# A nanobody against a copper chaperone from Actinomycetota

The nanobody covered a helix and the neighbouring β-strand of its target, a copper insertion chaperone and transporter component from Actinomycetota. The helix presented a glutamine, small nonpolar side chains, threonines and glutamates. The strand offered an exposed backbone edge, with valines alternating with aspartates.

Target sequence: MSTLDFTVSGMTCQHCVASVTEEVTELPGVSEVDVDLATGRLHVVGEVTAEQVQAAVAEAGSYTAQPA

Starting nanobody: EVQVVESGGGLVQPGGSLRLSCAASGFASTWTILDIGWYRQAPGNQHERVAIIREDGSTDYPDSVKGRFTISRDNAKNTGYLQMNSLKSEDTAVYYCATFVRLSADRFRMYWGQGTQVTVSS

This is the structural model for those sequences.
């Protein structure tokens, strides 16, 4: 069980958050996803790696997650 | 208490139908459920999404269930539904509901239910 925090570049609206959340939620083992759009913060809890989350964020669109 | 609860699971024969419900409770009156998704996980497998319905009513399904499963929502009740028809043994899994929720102008969170068992067996 990992607790991971990221700053996501390019996430500017509710649809952006929805797209990122959809892709991250599809990762096996994700149990919590929390987003603060004002700061670009993404909080993920689960049996996942930072690399898996970064890849899922990239699949959602023109977004980049950097570990915070 | 904020919670999401699935119901409607059970044992059904191949070719049968079930209707799952996903009820959100304890949500603040200012929160908005944006998307509702259904996921399933069979023993030894990774979970997979089987349906999503978005705020604008658009839906998506993977090919494995397309044409057999239908997601819908009742926003007045903060409830989502998954109609599952023509069930196959491969559909046997625990089904989870996830709600994507806007808590405030800039805060969003996913809430998961505890799951409901669906078993398709003759």

Nothing was tested in an assay, and all structures and effects on binding were computed. Numbering runs sequentially along each chain, without an antibody scheme, and residues belong to the binder unless marked as the target's.

In the starting model, CDR3 paired with the strand edge, the backbones of D106, F108 and M110 hydrogen bonding to target L37, V35 and V33. R107 and R109 formed salt bridges with target D34. Along the helix, R49 and R54 met target E22, while L34, E55 and R102 surrounded target Q14. Each variant was compared with the parent sequence, the best design up to that point.

## D35→N/M110→Y

The variant D35→N/M110→Y was predicted to improve binding. In CDR1, D35 had placed a negative charge near target E22, and asparagine replaced that repulsion with a hydrogen bond. Y110 kept methionine's contacts with target T25 and V33 and also reached target T21. Nearby, Y39 gained a hydrogen bond to target T25, and R49 traded its salt bridge with target E22 for a bond to that residue's backbone. Either substitution could have supplied the gain, and both entered the parent sequence.

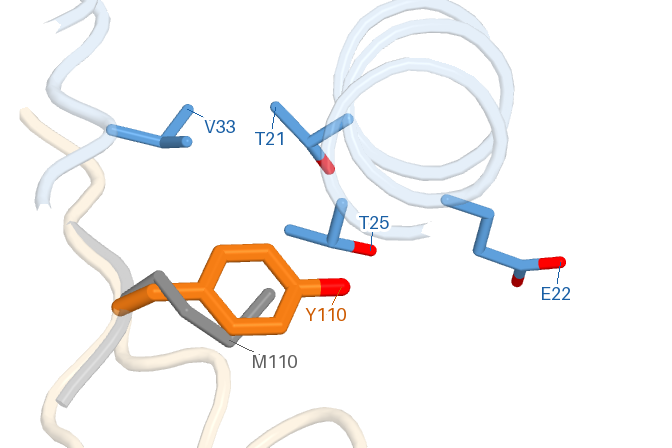
M110→Y beside target T21, E22, T25 and V33, with the old side chain gray, the new one orange and the target's residues blue. These views use one predicted model apiece and draw its polar contacts as dashes; the discussion ignores those that don't recur across predictions.

## D106→P/R107→L

Predicted affinity fell sharply with D106→P/R107→L. D106 had made a backbone hydrogen bond with target L37 and R107 a salt bridge with target D34, but the variant could not be placed reliably. Proline restricts the backbone and lacks an amide hydrogen, and leucine has no charge, so either could have loosened this end of CDR3. Neither was kept.

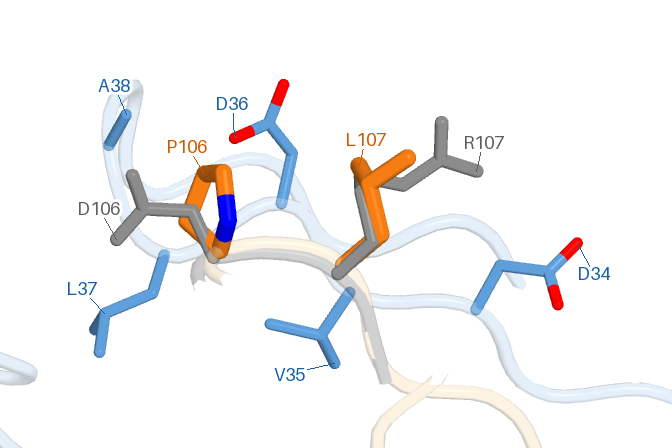
D106→P/R107→L along target D34 to A38.

## R54→D/Y110→M

R54→D/Y110→M underperformed in silico by a wide margin and was discarded. In CDR2, the salt bridge from R54 to target E22 disappeared, and aspartate found no lasting partner. M110 retained only its backbone bond to target V33, while N35 and Y39 lost their hydrogen bonds to the helix. Reversing a charge beside an acidic patch was a plausible cause, although the reversion at 110 may have contributed.

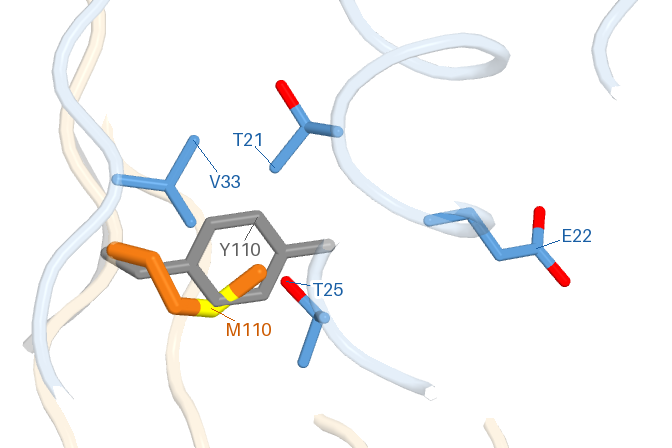
Y110→M with target T21, E22, T25 and V33.

## R102→L/Y110→F

The pair R102→L/Y110→F was predicted to destabilize the complex greatly. Leucine could not reproduce the hydrogen bond from R102 to target Q14 and only grazed that residue. F110, lacking tyrosine's hydroxyl, stayed against target T25 and V33 but no longer reached target T21. Framework Y39 and W112 also lost their packing against target T25. With losses at both sites the cause remained unassigned, and the parent sequence stood.

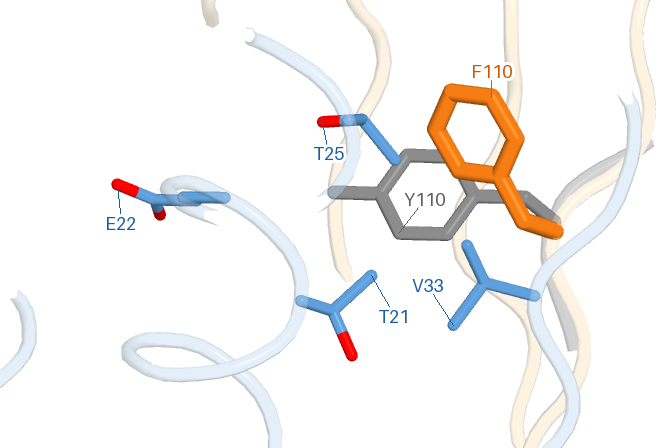
Y110→F facing target T21, E22, T25 and V33.

## D106→M/R109→H

D106→M/R109→H was expected to reduce affinity and was not kept. Methionine preserved the backbone bond to target L37 and the packing against target L37 and A38. R109 only brushed the strand in this parent's model, whereas histidine lay against target E32 and D34 and hydrogen bonded to the latter. These contacts did not explain the decline.

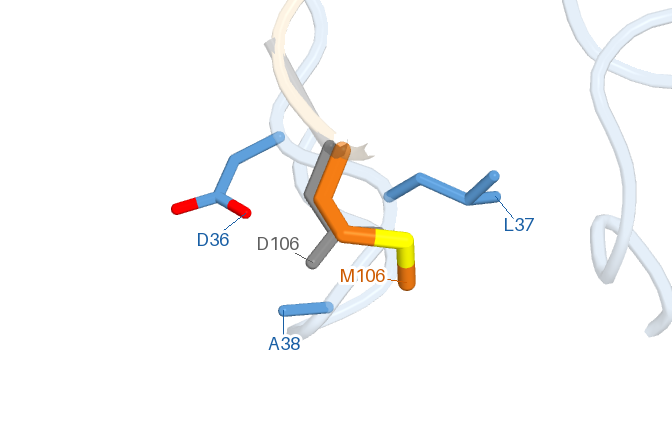
D106→M near target D36, L37 and A38.

## R102→D/F108→R

Introducing R102→D/F108→R was predicted to impair binding severely, and no dependable arrangement of the complex emerged. F108 had nestled among target Q14, V17, V35 and L37, a largely nonpolar site where burying a charge would probably be costly. Aspartate also replaced an arginine that had hydrogen bonded to target Q14. Both substitutions were dropped.

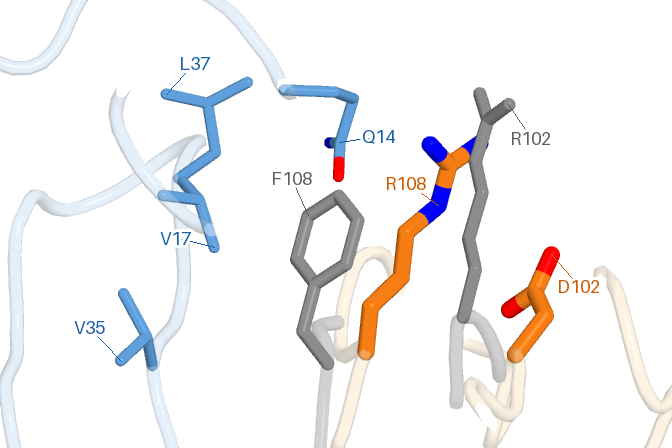
R102→D/F108→R with target Q14, V17, V35 and L37.

## E55→D

The single substitution E55→D left predicted affinity about the same. Shorter by one methylene, aspartate lost glutamate's hydrogen bond to target Q14 and scarcely reached it. That bond therefore seemed to contribute little, as is common for polar contacts that compete with water. The parent sequence kept E55.

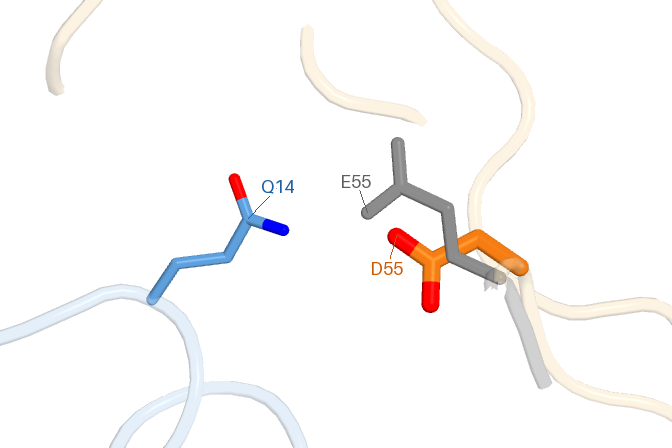
E55→D beside target Q14.

## T32→V/F100→L

Predicted affinity rose with T32→V/F100→L. Position 32 in CDR1 had no persistent target contact before or after. In CDR3, F100 had covered target V17, A18 and T21, while leucine met only target A18. R49 regained its salt bridge with target E22, but N35 lost its hydrogen bond to that glutamate and the like-charged D60 came close to it. The contacts gave no clear reason for the gain. Both substitutions joined the parent sequence.

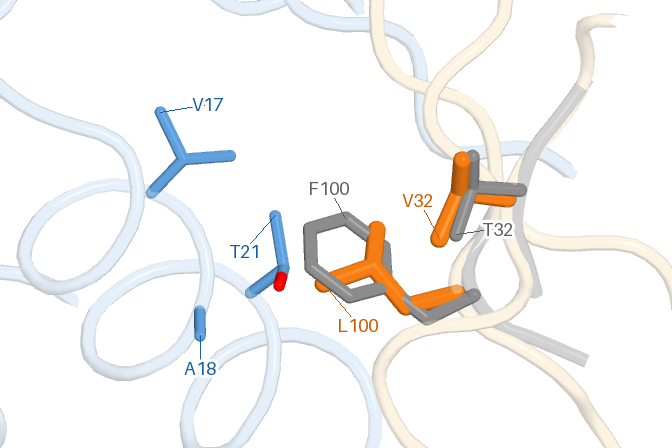
T32→V/F100→L with target V17, A18 and T21.

## N35→D/F108→L

N35→D/F108→L was predicted to destabilize the complex greatly, yielding no trustworthy bound structure. N35 had lightly touched target A18 and E22, so aspartate probably restored the earlier repulsion. Leucine may also have filled the site around target V17 and L37 less fully than the phenyl ring. The variant was set aside.

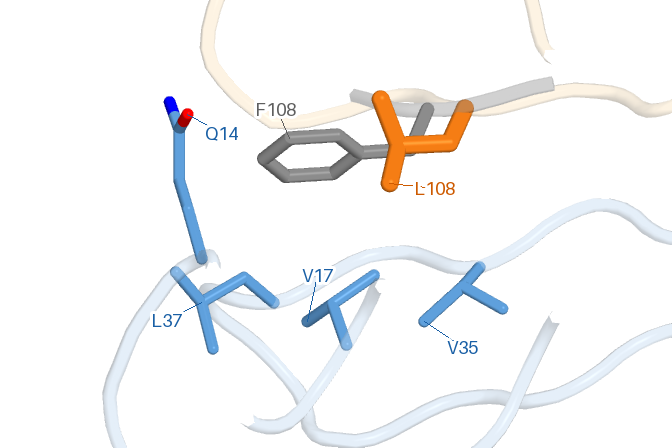
F108→L among target Q14, V17, V35 and L37.

## R54→K/R109→V

The combination R54→K/R109→V was expected to reduce affinity substantially and was not adopted. Although still positive, lysine did not maintain the salt bridge to target E22, suggesting that arginine's reach and forked guanidinium group mattered. Valine touched target D34 but could not replace the salt bridge that R109 made in this parent. Ion pairs were thus lost on both helix and strand.

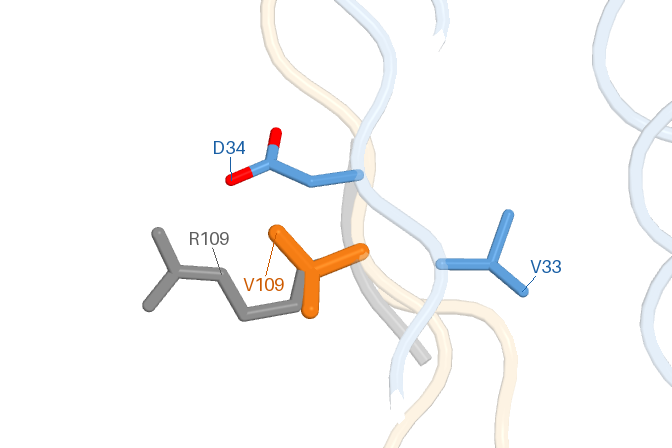
R109→V next to target V33 and D34.

## R54→E/F108→Y

With R54→E/F108→Y, predicted affinity fell steeply. Glutamate turned the salt bridge with target E22 into an encounter of like charges, and framework Y39 and Q46 lost contact with target T25 and P28. Y108 preserved the ring's contacts and added a hydrogen bond to target Q14. The charge reversal seemed the likelier main cause, but neither substitution was retained.

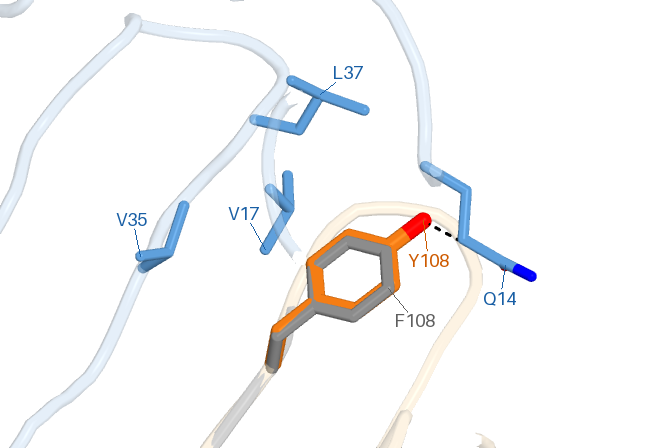
F108→Y among target Q14, V17, V35 and L37.

## Y110→L

On its own, Y110→L was predicted to stabilize the complex. Leucine kept the backbone bond to target V33 and the packing against target T25 and V33. It gave up target T21, which L100 now contacted, and W112 gained a hydrogen bond to the backbone of target S31. A compact aliphatic side chain may have let its neighbours settle between helix and strand, outweighing the hydrogen bonds lost by Y39 and R49. L110 passed into the parent sequence.

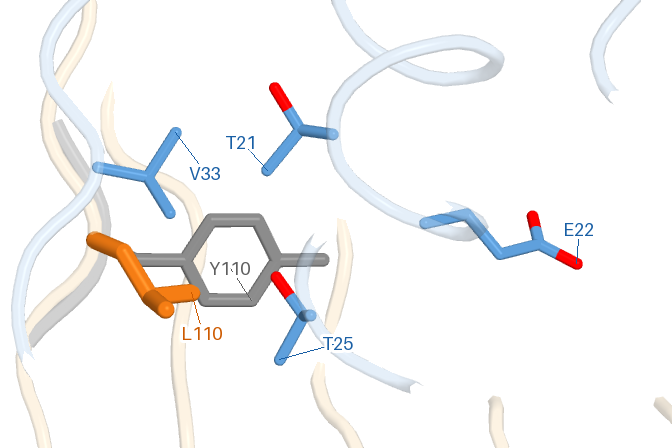
Y110→L with target T21, E22, T25 and V33.

## F108→R/L110→W

F108→R/L110→W underperformed heavily in silico and was dropped. The parent's side chains had covered nonpolar surface on target V17, L37 and V33, whereas the variant had no reliable binding mode. Charge at 108 and excess bulk at 110 were both plausible causes.

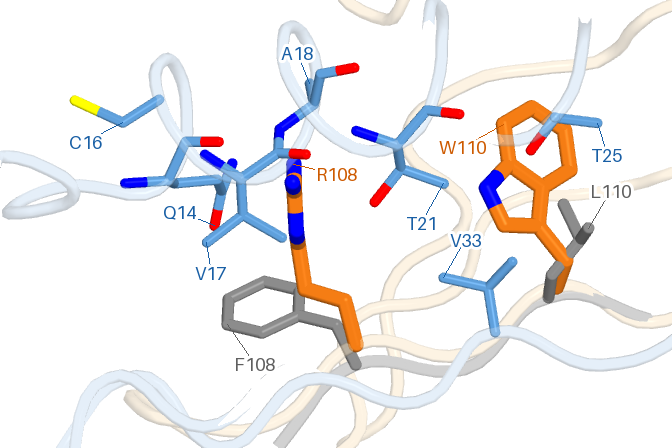
F108→R/L110→W superimposed on the parent's pose, with target Q14, V17, A18, T21, T25 and V33.

## L34→F/L110→Q

The variant L34→F/L110→Q was predicted to impair binding greatly. F34 added target A18 to its contact with target Q14, but E55 and R102 lost their hydrogen bonds to that glutamine, perhaps through crowding. Q110 touched target T21 and V33 and hydrogen bonded to target T25, which may not have repaid the cost of taking an amide out of water. The parent sequence was unchanged.

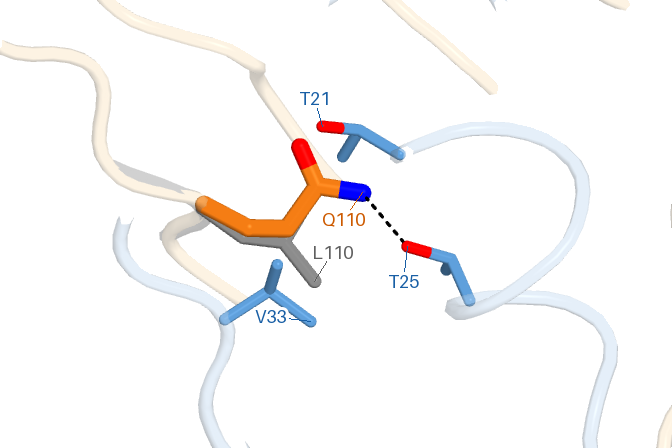
L110→Q beside target T21, T25 and V33.

## E55→R/L110→H

E55→R/L110→H was expected to reduce affinity sharply and was not kept. Arginine lost the hydrogen bond to target Q14 and found no stable substitute. Histidine held the backbone bond to target V33, but its side chain left that valine for target T21. The R49 salt bridge to target E22 and the W112 bond to target S31 also went, although N35 and Y39 regained hydrogen bonds. Since E55→D had shed the same bond to target Q14 harmlessly, the new positive charge or the polar ring seemed the likelier cause.

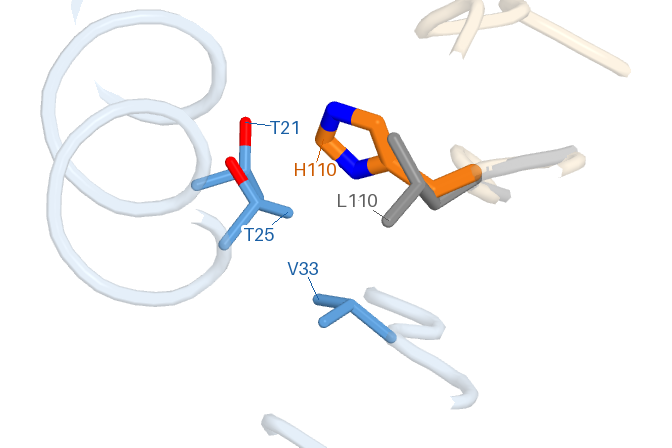
L110→H near target T21, T25 and V33.

## L34→F/R107→K

Predicted affinity fell with L34→F/R107→K. F34 again reached target A18, and E55 again lost its bond to target Q14. Lysine formed a salt bridge with target D36 in place of arginine's with target D34, and F108 lost contact with target L37. Either the larger ring or the shifted ion pair could have disturbed the fit, and neither was carried forward.

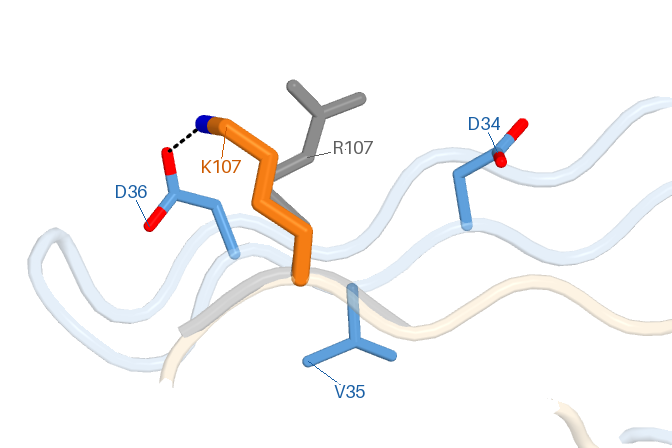
R107→K along target D34, V35 and D36.

## F108→Y/L110→M

The pair F108→Y/L110→M underperformed in silico and was set aside. Both positions kept their target partners, tyrosine added a hydrogen bond to target Q14, and D60 no longer lay close to target E22. The contacts did not account for the loss, though burying a hydroxyl or ordering a flexible methionine could carry a cost.

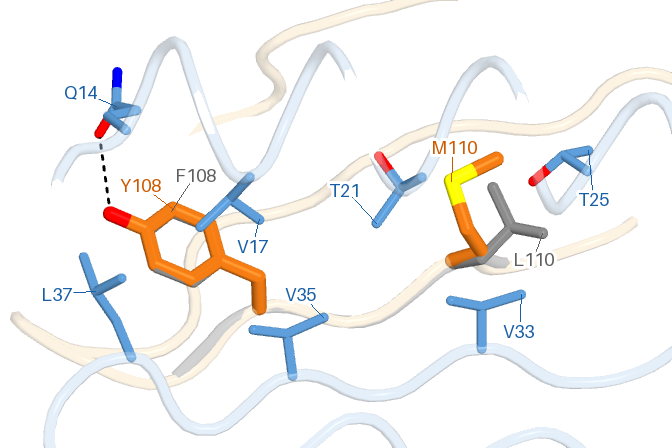
F108→Y/L110→M with target Q14, V17, T25, V33, V35 and L37.

## F108→W

F108→W alone was predicted to destabilize the complex. Tryptophan retained the contacts with target Q14, V17 and L37 and the backbone bond to target V35, and it added a hydrogen bond to target Q14. The decline was not evident from these contacts, but the site may have suited the size and nonpolar character of a plain phenyl ring. F108 stayed.

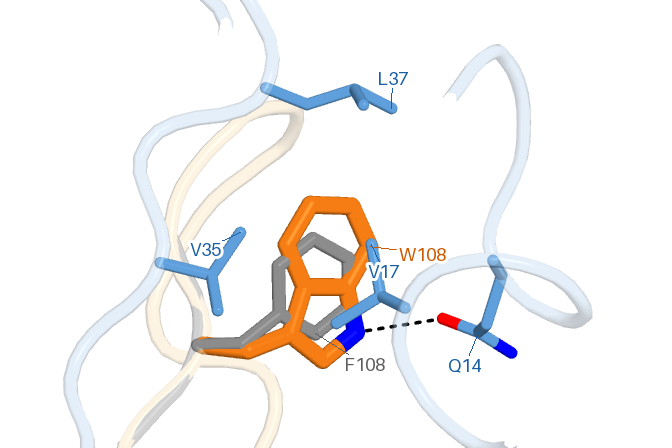
F108→W among target Q14, V17, V35 and L37.

## N35→H

N35→H performed about as well as the parent sequence in silico. Histidine rested against target A18 and E22, which asparagine had only skimmed, yet the closer contact brought no clear benefit. The position appeared to tolerate either polar side chain, and N35 was retained.

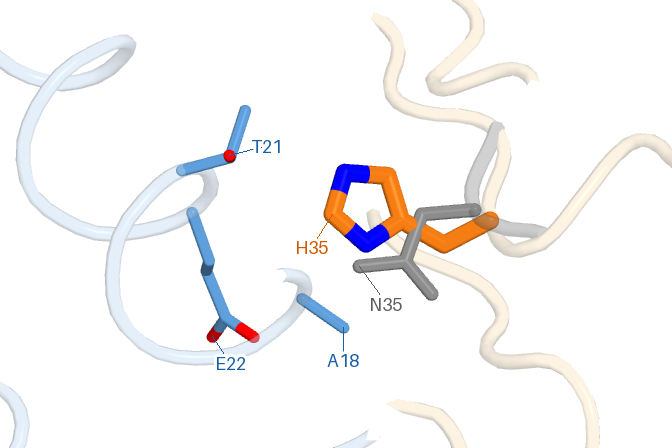
N35→H beside target A18, T21 and E22.

## T32→V/D35→N/F100→L/M110→L

The best design overall carried T32→V/D35→N/F100→L/M110→L, with position 110 reaching leucine by way of tyrosine. It far outperformed the starting nanobody in silico, and its interface was predicted with confidence.

Final sequence: EVQVVESGGGLVQPGGSLRLSCAASGFASTWVILNIGWYRQAPGNQHERVAIIREDGSTDYPDSVKGRFTISRDNAKNTGYLQMNSLKSEDTAVYYCATLVRLSADRFRLYWGQGTQVTVSS

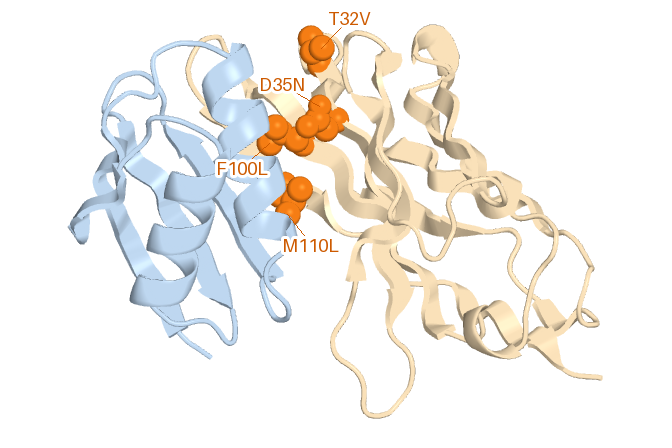
The whole final complex, with the target pale blue, the binder pale orange and the side chains that differ from the start as orange spheres.

## What the target wants from a binder

The predictions favored a CDR3 whose backbone paired with the target's strand edge at positions 106, 108 and 110, laying nonpolar side chains between strand and helix. Single substitutions gave the clearest evidence, with phenylalanine preferred to tryptophan at 108 and leucine to tyrosine at 110. V32 and L100 were supported only as a pair.

Around this core, the favored design answered target E22 and E26 with R49, target E22 also with R54, and target D34 with R107 and R109. It kept L34 and R102 at target Q14 and an uncharged polar residue at 35. These preferences rested largely on paired substitutions or on modelled contacts alone.

With the same caution, the predictions argued against acids at 35 or 54, lysine in place of R54 or R107, proline at 106, phenylalanine at 34, and charged, more polar or bulkier side chains at 108 and 110. No variant that added a side-chain hydrogen bond from either of those two core positions was predicted to improve binding.